User: What is the target, and where does the binder sit?

Expert: It is a TonB C-terminal domain-containing protein from unclassified Acidobacteriota, possibly just one domain of it. The binder, a nanobody, is modelled against a patch of helices and loops. All structures and binding outcomes here are computed, and none has been measured.

User: Here are the sequences, each numbered sequentially rather than by an antibody scheme.

Target: MGGVVGGLPQAPPPPARVVRIGGQLVAPRKVRDVQPVYPDLAVQSRVSAVVILEARVDTRGHVKTVTVLKGHPLFDDAALAAVKQWRYQPLLLNGEPTEFILTVTVLFNLQNR

Starting nanobody: QVQLVESGGGLVQAGGSLRLSCAASGITLSSYQNGWYRQAPGKERELVAGIPNSRGSTYYADSVKGRFTISRDNAKNTVYLQMNSLKPEDTAVYYCAAHERRPGGRSYWGQGTQVTVSS

Folding the sequences together gives this model.
Amino acid sequence: MGGVVGGLPQAPPPPARVVRIGGQLVAPRKVRDVQPVYPDLAVQSRVSAVVILEARVDTRGHVKTVTVLKGHPLFDDAALAAVKQWRYQPLLLNGEPTEFILTVTVLFNLQNR
Amino acid sequence: QVQLVESGGGLVQAGGSLRLSCAASGITLSSYQNGWYRQAPGKERELVAGIPNSRGSTYYADSVKGRFTISRDNAKNTVYLQMNSLKPEDTAVYYCAAHERRPGGRSYWGQGTQVTVSS
């Protein structure tokens, strides 16, 4: 009596939406910016570098996972440790909190330690 | 008491090889960033090779890449620097160091070992 044949009333919840920042989609404002700790090995040798990472940010704006895209052996752990503590405003798409992925850059420069 | 003791330095002809050792007591080297530094007379101390103590990565200064290898034996609590194809410009006092992995952390230094490369 009135069942839905091939229907979807018991479809599983949709998977978490994840979007990649780029093009016209702009990342939300970063609201907690933890500065990386300059490694002593790099200080002693006066080495500077740029580390490029990919961050996945959850629906609450917390950094969920981070991977190094272009790294430096002296700095990668410091960059990872800092970025894992960053926080963004949640991304709202059509009013819905949405996970996002973005590329971030961490600069290590002795002038601005 | 923390102690880092370097050994293996000496006089060698250009093109030769030496292996430096740094035995540590009072700390566990694998919990620290490990580095070999050198200082020639009238020059600033420079990092030659390092183990940042993460993911097994190693760092080498451009001047030694392909010739020097840093390694650590955790069972012996010892870090090594294998130096091949030595050049006169590698002549320096070589220092082993261990750095804490936290802000403002303490560093420990060995007394240094002389490496002299004759032409």

Each trial is compared with the parent, the best design so far. What happens to binding with G35S+S54N?

Expert: It is predicted to go down. The binder's Gly35 (CDR1) and Ser54 (CDR2) only graze the target's Leu41 and Asp77, respectively, yet the variant has no reliable pose. Either larger side chain might crowd its surroundings.

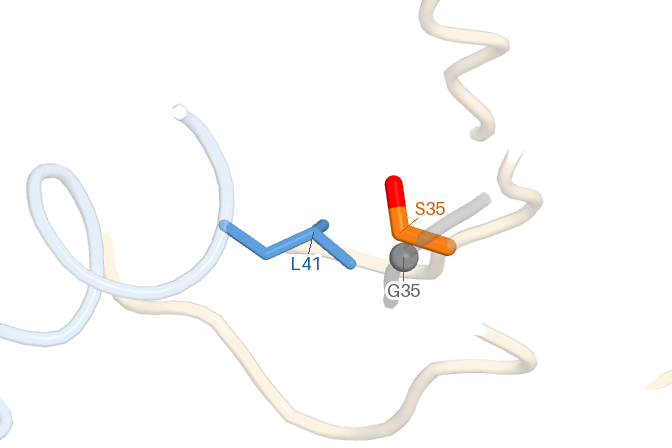
G35S beside target Leu41, with the old side chain gray, the new one orange and the target blue. The close-ups each come from a single predicted structure, whose polar contacts are dashed; the text follows the consensus of the predictions, so the two can differ.

User: Will the target be bound less tightly after P52F+P103R?

Expert: Yes, by prediction. Pro52 in CDR2 rests on target Leu74, and Pro103 in CDR3 on target Val37. Replacing both rigid rings leaves the placement uncertain, and neither swap can be singled out.

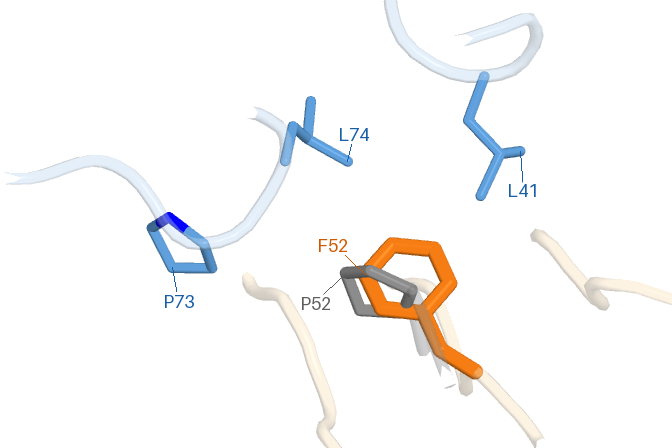
P52F with target Leu41, Pro73 and Leu74.

User: Is Y59E, in CDR2, affinity-enhancing, affinity-reducing or neutral?

Expert: Affinity-reducing, in the model. Tyr59 lies against target His72 and Leu74, whereas the glutamate variant finds no convincing pose. A charged carboxylate probably suits this largely nonpolar surface poorly.

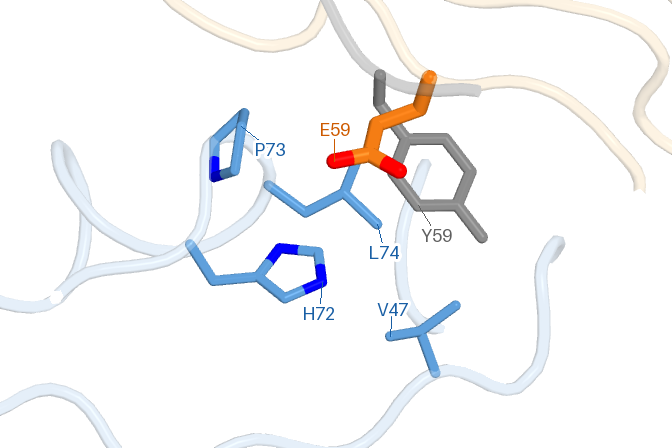
Y59E with target Val47, His72, Pro73 and Leu74.

User: Would P52F alone lose grip on the target?

Expert: Yes, its predicted grip loosens, again without a dependable pose. Phenylalanine may be too bulky for proline's place against target Leu74, or the loop may need proline's stiffness.

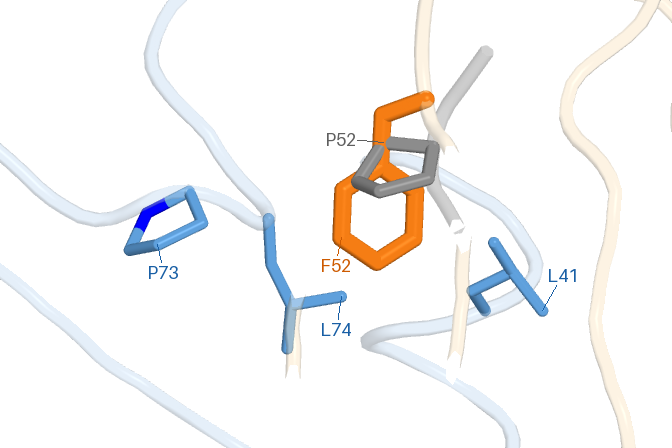
P52F near target Leu41, Pro73 and Leu74.

User: Would Q33N+N34L, in CDR1, make a stronger or weaker candidate?

Expert: Stronger, the model suggests, so it becomes the parent. The shorter Asn33 eases off target Leu41, and position 34 remains marginal. Framework Tyr37 trades packing on Leu41 for a hydrogen bond to its backbone. That adjustment may explain the gain, though neither swap is isolated.

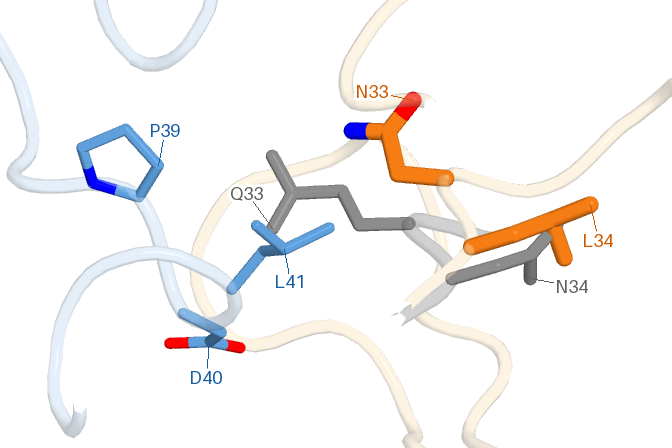
Q33N+N34L with target Pro39, Asp40 and Leu41.

User: Up, down or flat: how does N53G+R55S, in CDR2, affect binding?

Expert: Sharply down, by prediction, with no trustworthy pose. Asn53 skims target Pro73 and Asp77, while Arg55 forms a salt bridge with Asp77. Serine cannot supply that charge, and glycine may also slacken the loop.

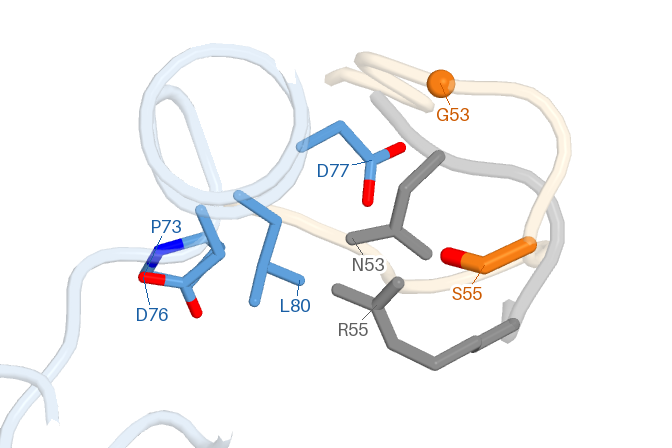
N53G+R55S with target Pro73, Asp76 and Asp77.

User: What happens to binding with S57T+Y59F?

Expert: It is expected to stay put, so the parent stands. In CDR2, Thr57 brushes target Pro73 as serine does. Phe59 keeps tyrosine's packing on target His72, Pro73 and Leu74, suggesting the ring matters more than the hydroxyl.

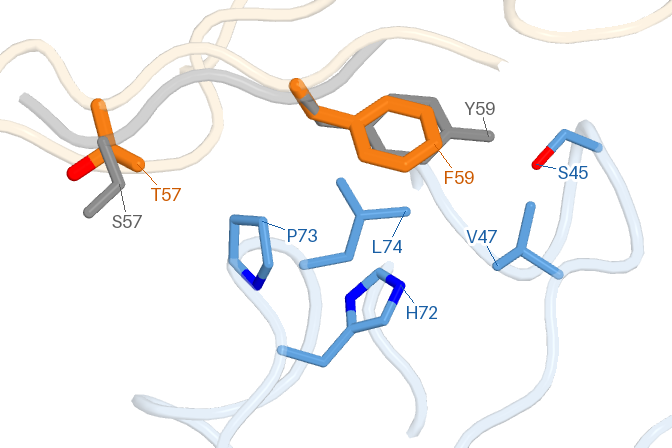
S57T+Y59F with target His72, Pro73 and Leu74.

User: Will the target be bound less tightly after L34F+S107A?

Expert: No, about equally tightly in the model, and neither swap is kept. Position 34 still hardly reaches target Leu41, and Ala107 in CDR3 gives up only a faint contact with target Asp40.

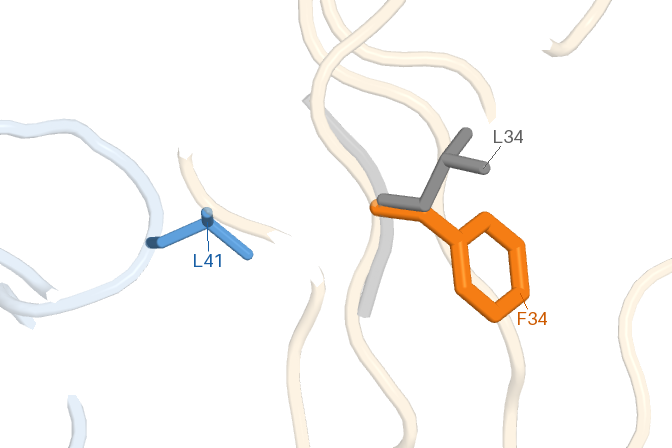
L34F beside target Leu41.

User: How would you classify N53R?

Expert: As strongly affinity-reducing, by prediction. Asn53 sits at the edge of target Pro73 and Asp77, and arginine there yields no credible pose. Despite the nearby negative charge, its long side chain may not fit.

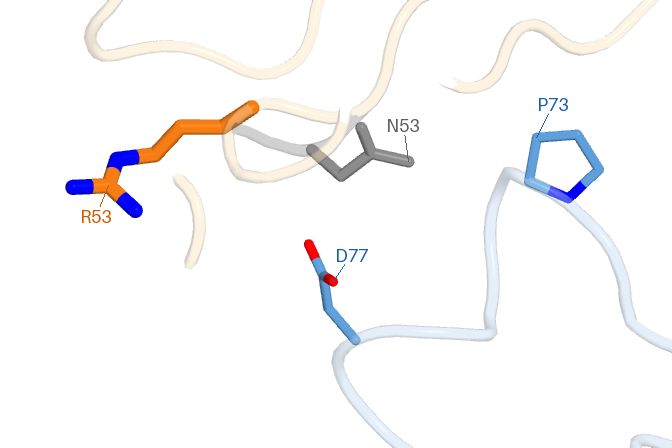
N53R with target Pro73 and Asp77.

User: Would P103I lose grip?

Expert: Yes, its modelled grip loosens. Isoleucine still packs on target Val37, and the binder's Asn53 settles against Asp77. However, Tyr37 loses its hydrogen bond to target Leu41, and Pro52 its packing there. Proline may help by shaping CDR3.

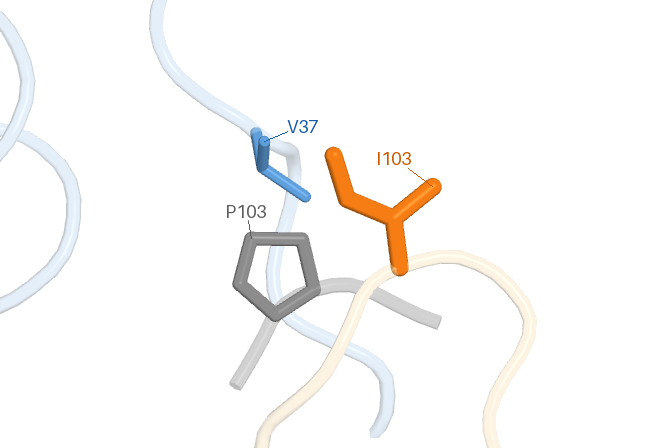
P103I beside target Val37.

User: Is N33F+G105R a stronger or weaker candidate?

Expert: Much weaker, the prediction says, and its pose is unresolved. Asn33 and CDR3's Gly105 have only glancing contact with target Leu41 and Asp40, respectively. Both replacements add considerable bulk, so either could obstruct the fit.

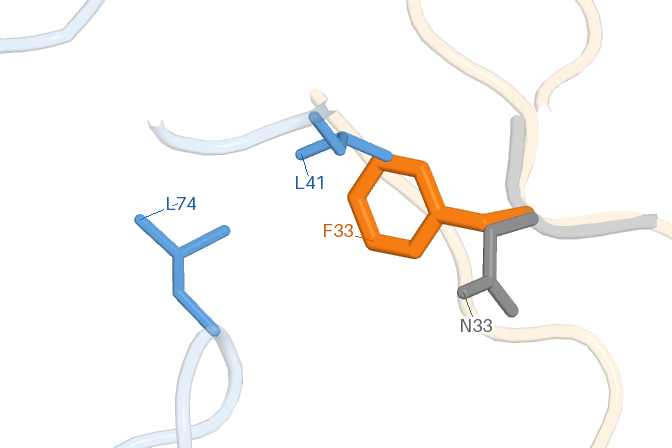
N33F, laid onto the earlier design's pose, with target Leu41 and Leu74.

User: Up, down or flat for L34Y+Y59F?

Expert: Down, as computed. Tyr34 remains peripheral to target Leu41, and Phe59 keeps His72 and Leu74 but slips off Pro73. The binder's Tyr37 reverts from hydrogen bonding to packing on Leu41, which Pro52 stops packing against. Y59F was tolerated earlier, so suspicion falls on Tyr34, without proof.

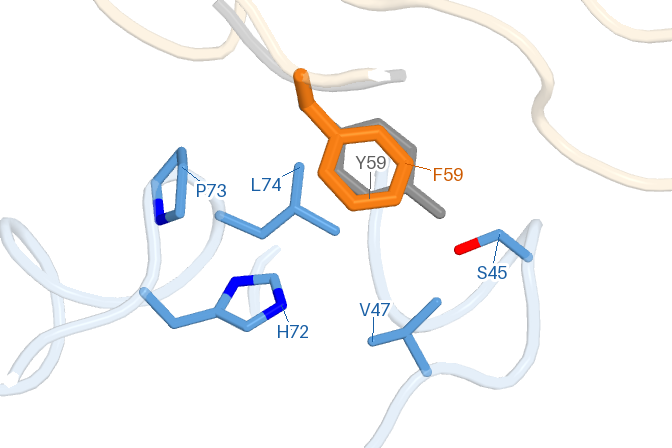
Y59F with target His72, Pro73 and Leu74.

User: What happens to binding with R55K+G105R?

Expert: It is predicted to fall. Lys55 keeps the charge but not the salt bridge to target Asp77, and Arg105 finds no lasting partner. The binder also loses Tyr37's hydrogen bond to Leu41 and Pro52's packing on Pro73. Arginine's reach at 55 may matter, though either swap could be responsible.

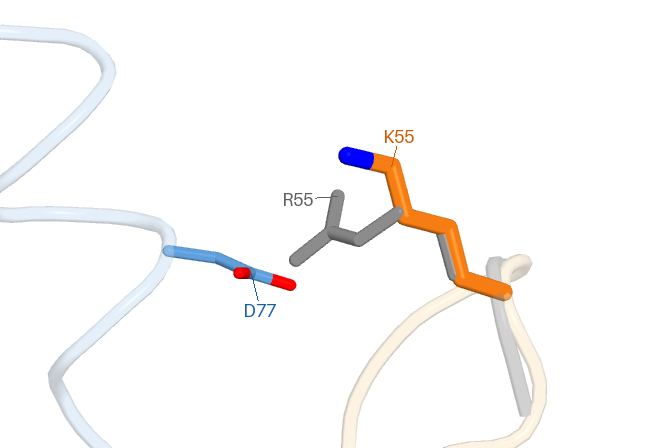
R55K beside target Asp77, with the old binder laid onto the new pose.

User: Will the target be bound less tightly after S54A+Y59W?

Expert: No, more tightly by prediction, making this the new parent. Ala54 drops a faint contact with target Asp77. Trp59 keeps Leu74 and shifts from His72 and Pro73 toward Ser45 and Val47. Framework Leu47 gains a backbone-to-backbone hydrogen bond with target Gln44, although Tyr37's bond to Leu41 goes. The broader ring plausibly helps, but the swaps are not separated.

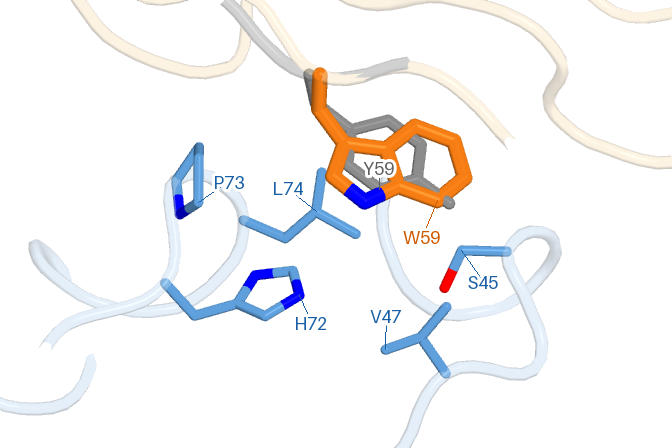
Y59W with target Ser45, Val47, His72, Pro73 and Leu74.

User: How would you classify H99F, in CDR3?

Expert: Affinity-enhancing in the model, and it is carried forward. Like histidine, phenylalanine packs on target Asp40 and Leu41, but its nonpolar ring probably suits leucine better. Elsewhere in the binder, Tyr37 regains its hydrogen bond, Arg45 packs on target Gln44, and Asn53 hydrogen-bonds to the backbone of target Pro73.

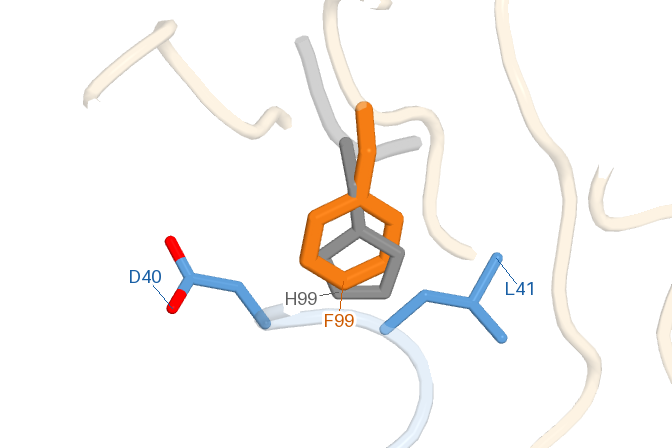
H99F with target Asp40 and Leu41.

User: Would S57Q+F99Y lose grip?

Expert: Yes, its predicted grip loosens greatly. Gln57 loses serine's light touch on target Pro73. Tyr99 keeps Leu41 but leaves Asp40 and hydrogen-bonds to Pro73's backbone, while the binder's Tyr37 and Arg45 let go of target Gln44. The added hydroxyl may pull the binder out of position, though Gln57 could contribute.

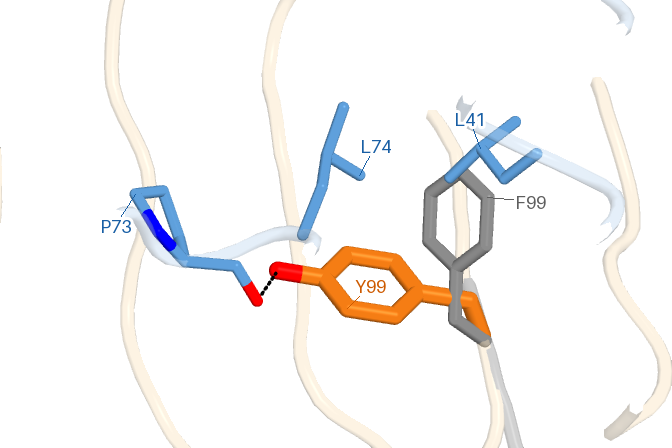
F99Y with target Leu41, Pro73 and Leu74, the old binder laid onto the new pose.

User: Is N53T a stronger or weaker candidate?

Expert: Weaker, the model indicates. Threonine packs on target Asp77 but forfeits asparagine's hydrogen bond to the Pro73 backbone. Asparagine's length and amide seem suited here, consistent with arginine also faring poorly.

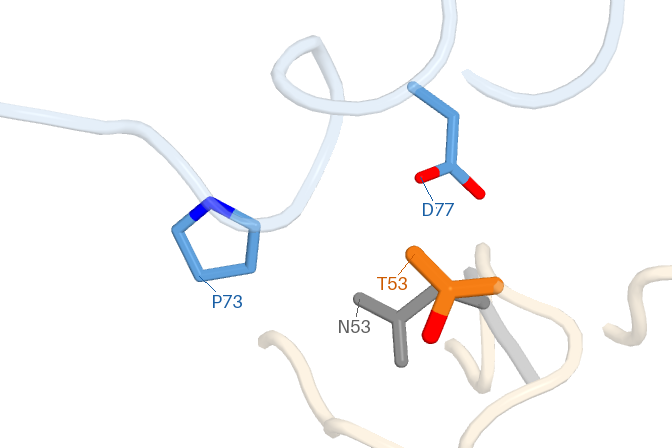
N53T with target Pro73 and Asp77.

User: Up, down or flat for P52S+N53S?

Expert: Far down, by prediction, with no settled pose. In the parent, Pro52 nestles against target Leu41, Pro73 and Leu74, and Asn53 bonds to Pro73's backbone. Two small serines probably sacrifice both packing and reach.

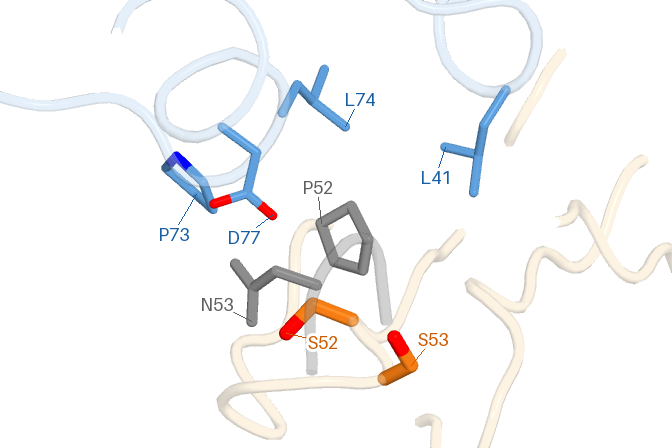
P52S+N53S, laid onto the earlier design's pose, with target Leu41, Pro73, Leu74 and Asp77.

User: Which design is best overall?

Expert: The one carrying Q33N+N34L+S54A+Y59W+H99F. It is predicted to bind far better than the start, with a confidently modelled interface.

Its sequence: QVQLVESGGGLVQAGGSLRLSCAASGITLSSYNLGWYRQAPGKERELVAGIPNARGSTWYADSVKGRFTISRDNAKNTVYLQMNSLKPEDTAVYYCAAFERRPGGRSYWGQGTQVTVSS

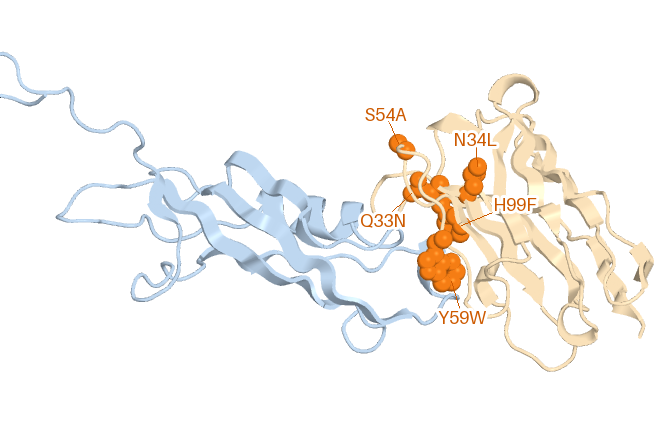
The final complex, target pale blue and binder pale orange, with side chains that differ from the start as orange spheres.

User: What does this target want from a binder?

Expert: The predictions favor nonpolar cover for the target's Leu41, Pro73 and Leu74. The binder supplies it with compact Pro52, phenylalanine at 99 and an aromatic ring at 59, where the best design's tryptophan also reaches target Ser45 and Val47.

Polar contacts surround that core. The binder's Asn53 bonds to the Pro73 backbone, and Arg55 pairs with Asp77. In its framework, Tyr37 bonds to the Leu41 backbone, Arg45 and Leu47 hold target Gln44, and Glu44 forms a salt bridge with target Arg46.

The predictions argue against glutamate at 59 and against replacing Pro52, Asn53 or Pro103. Less certainly, since these swaps come in pairs, they disfavor replacing Arg55, adding bulk at 33 or 105, and tyrosine at 34 or 99.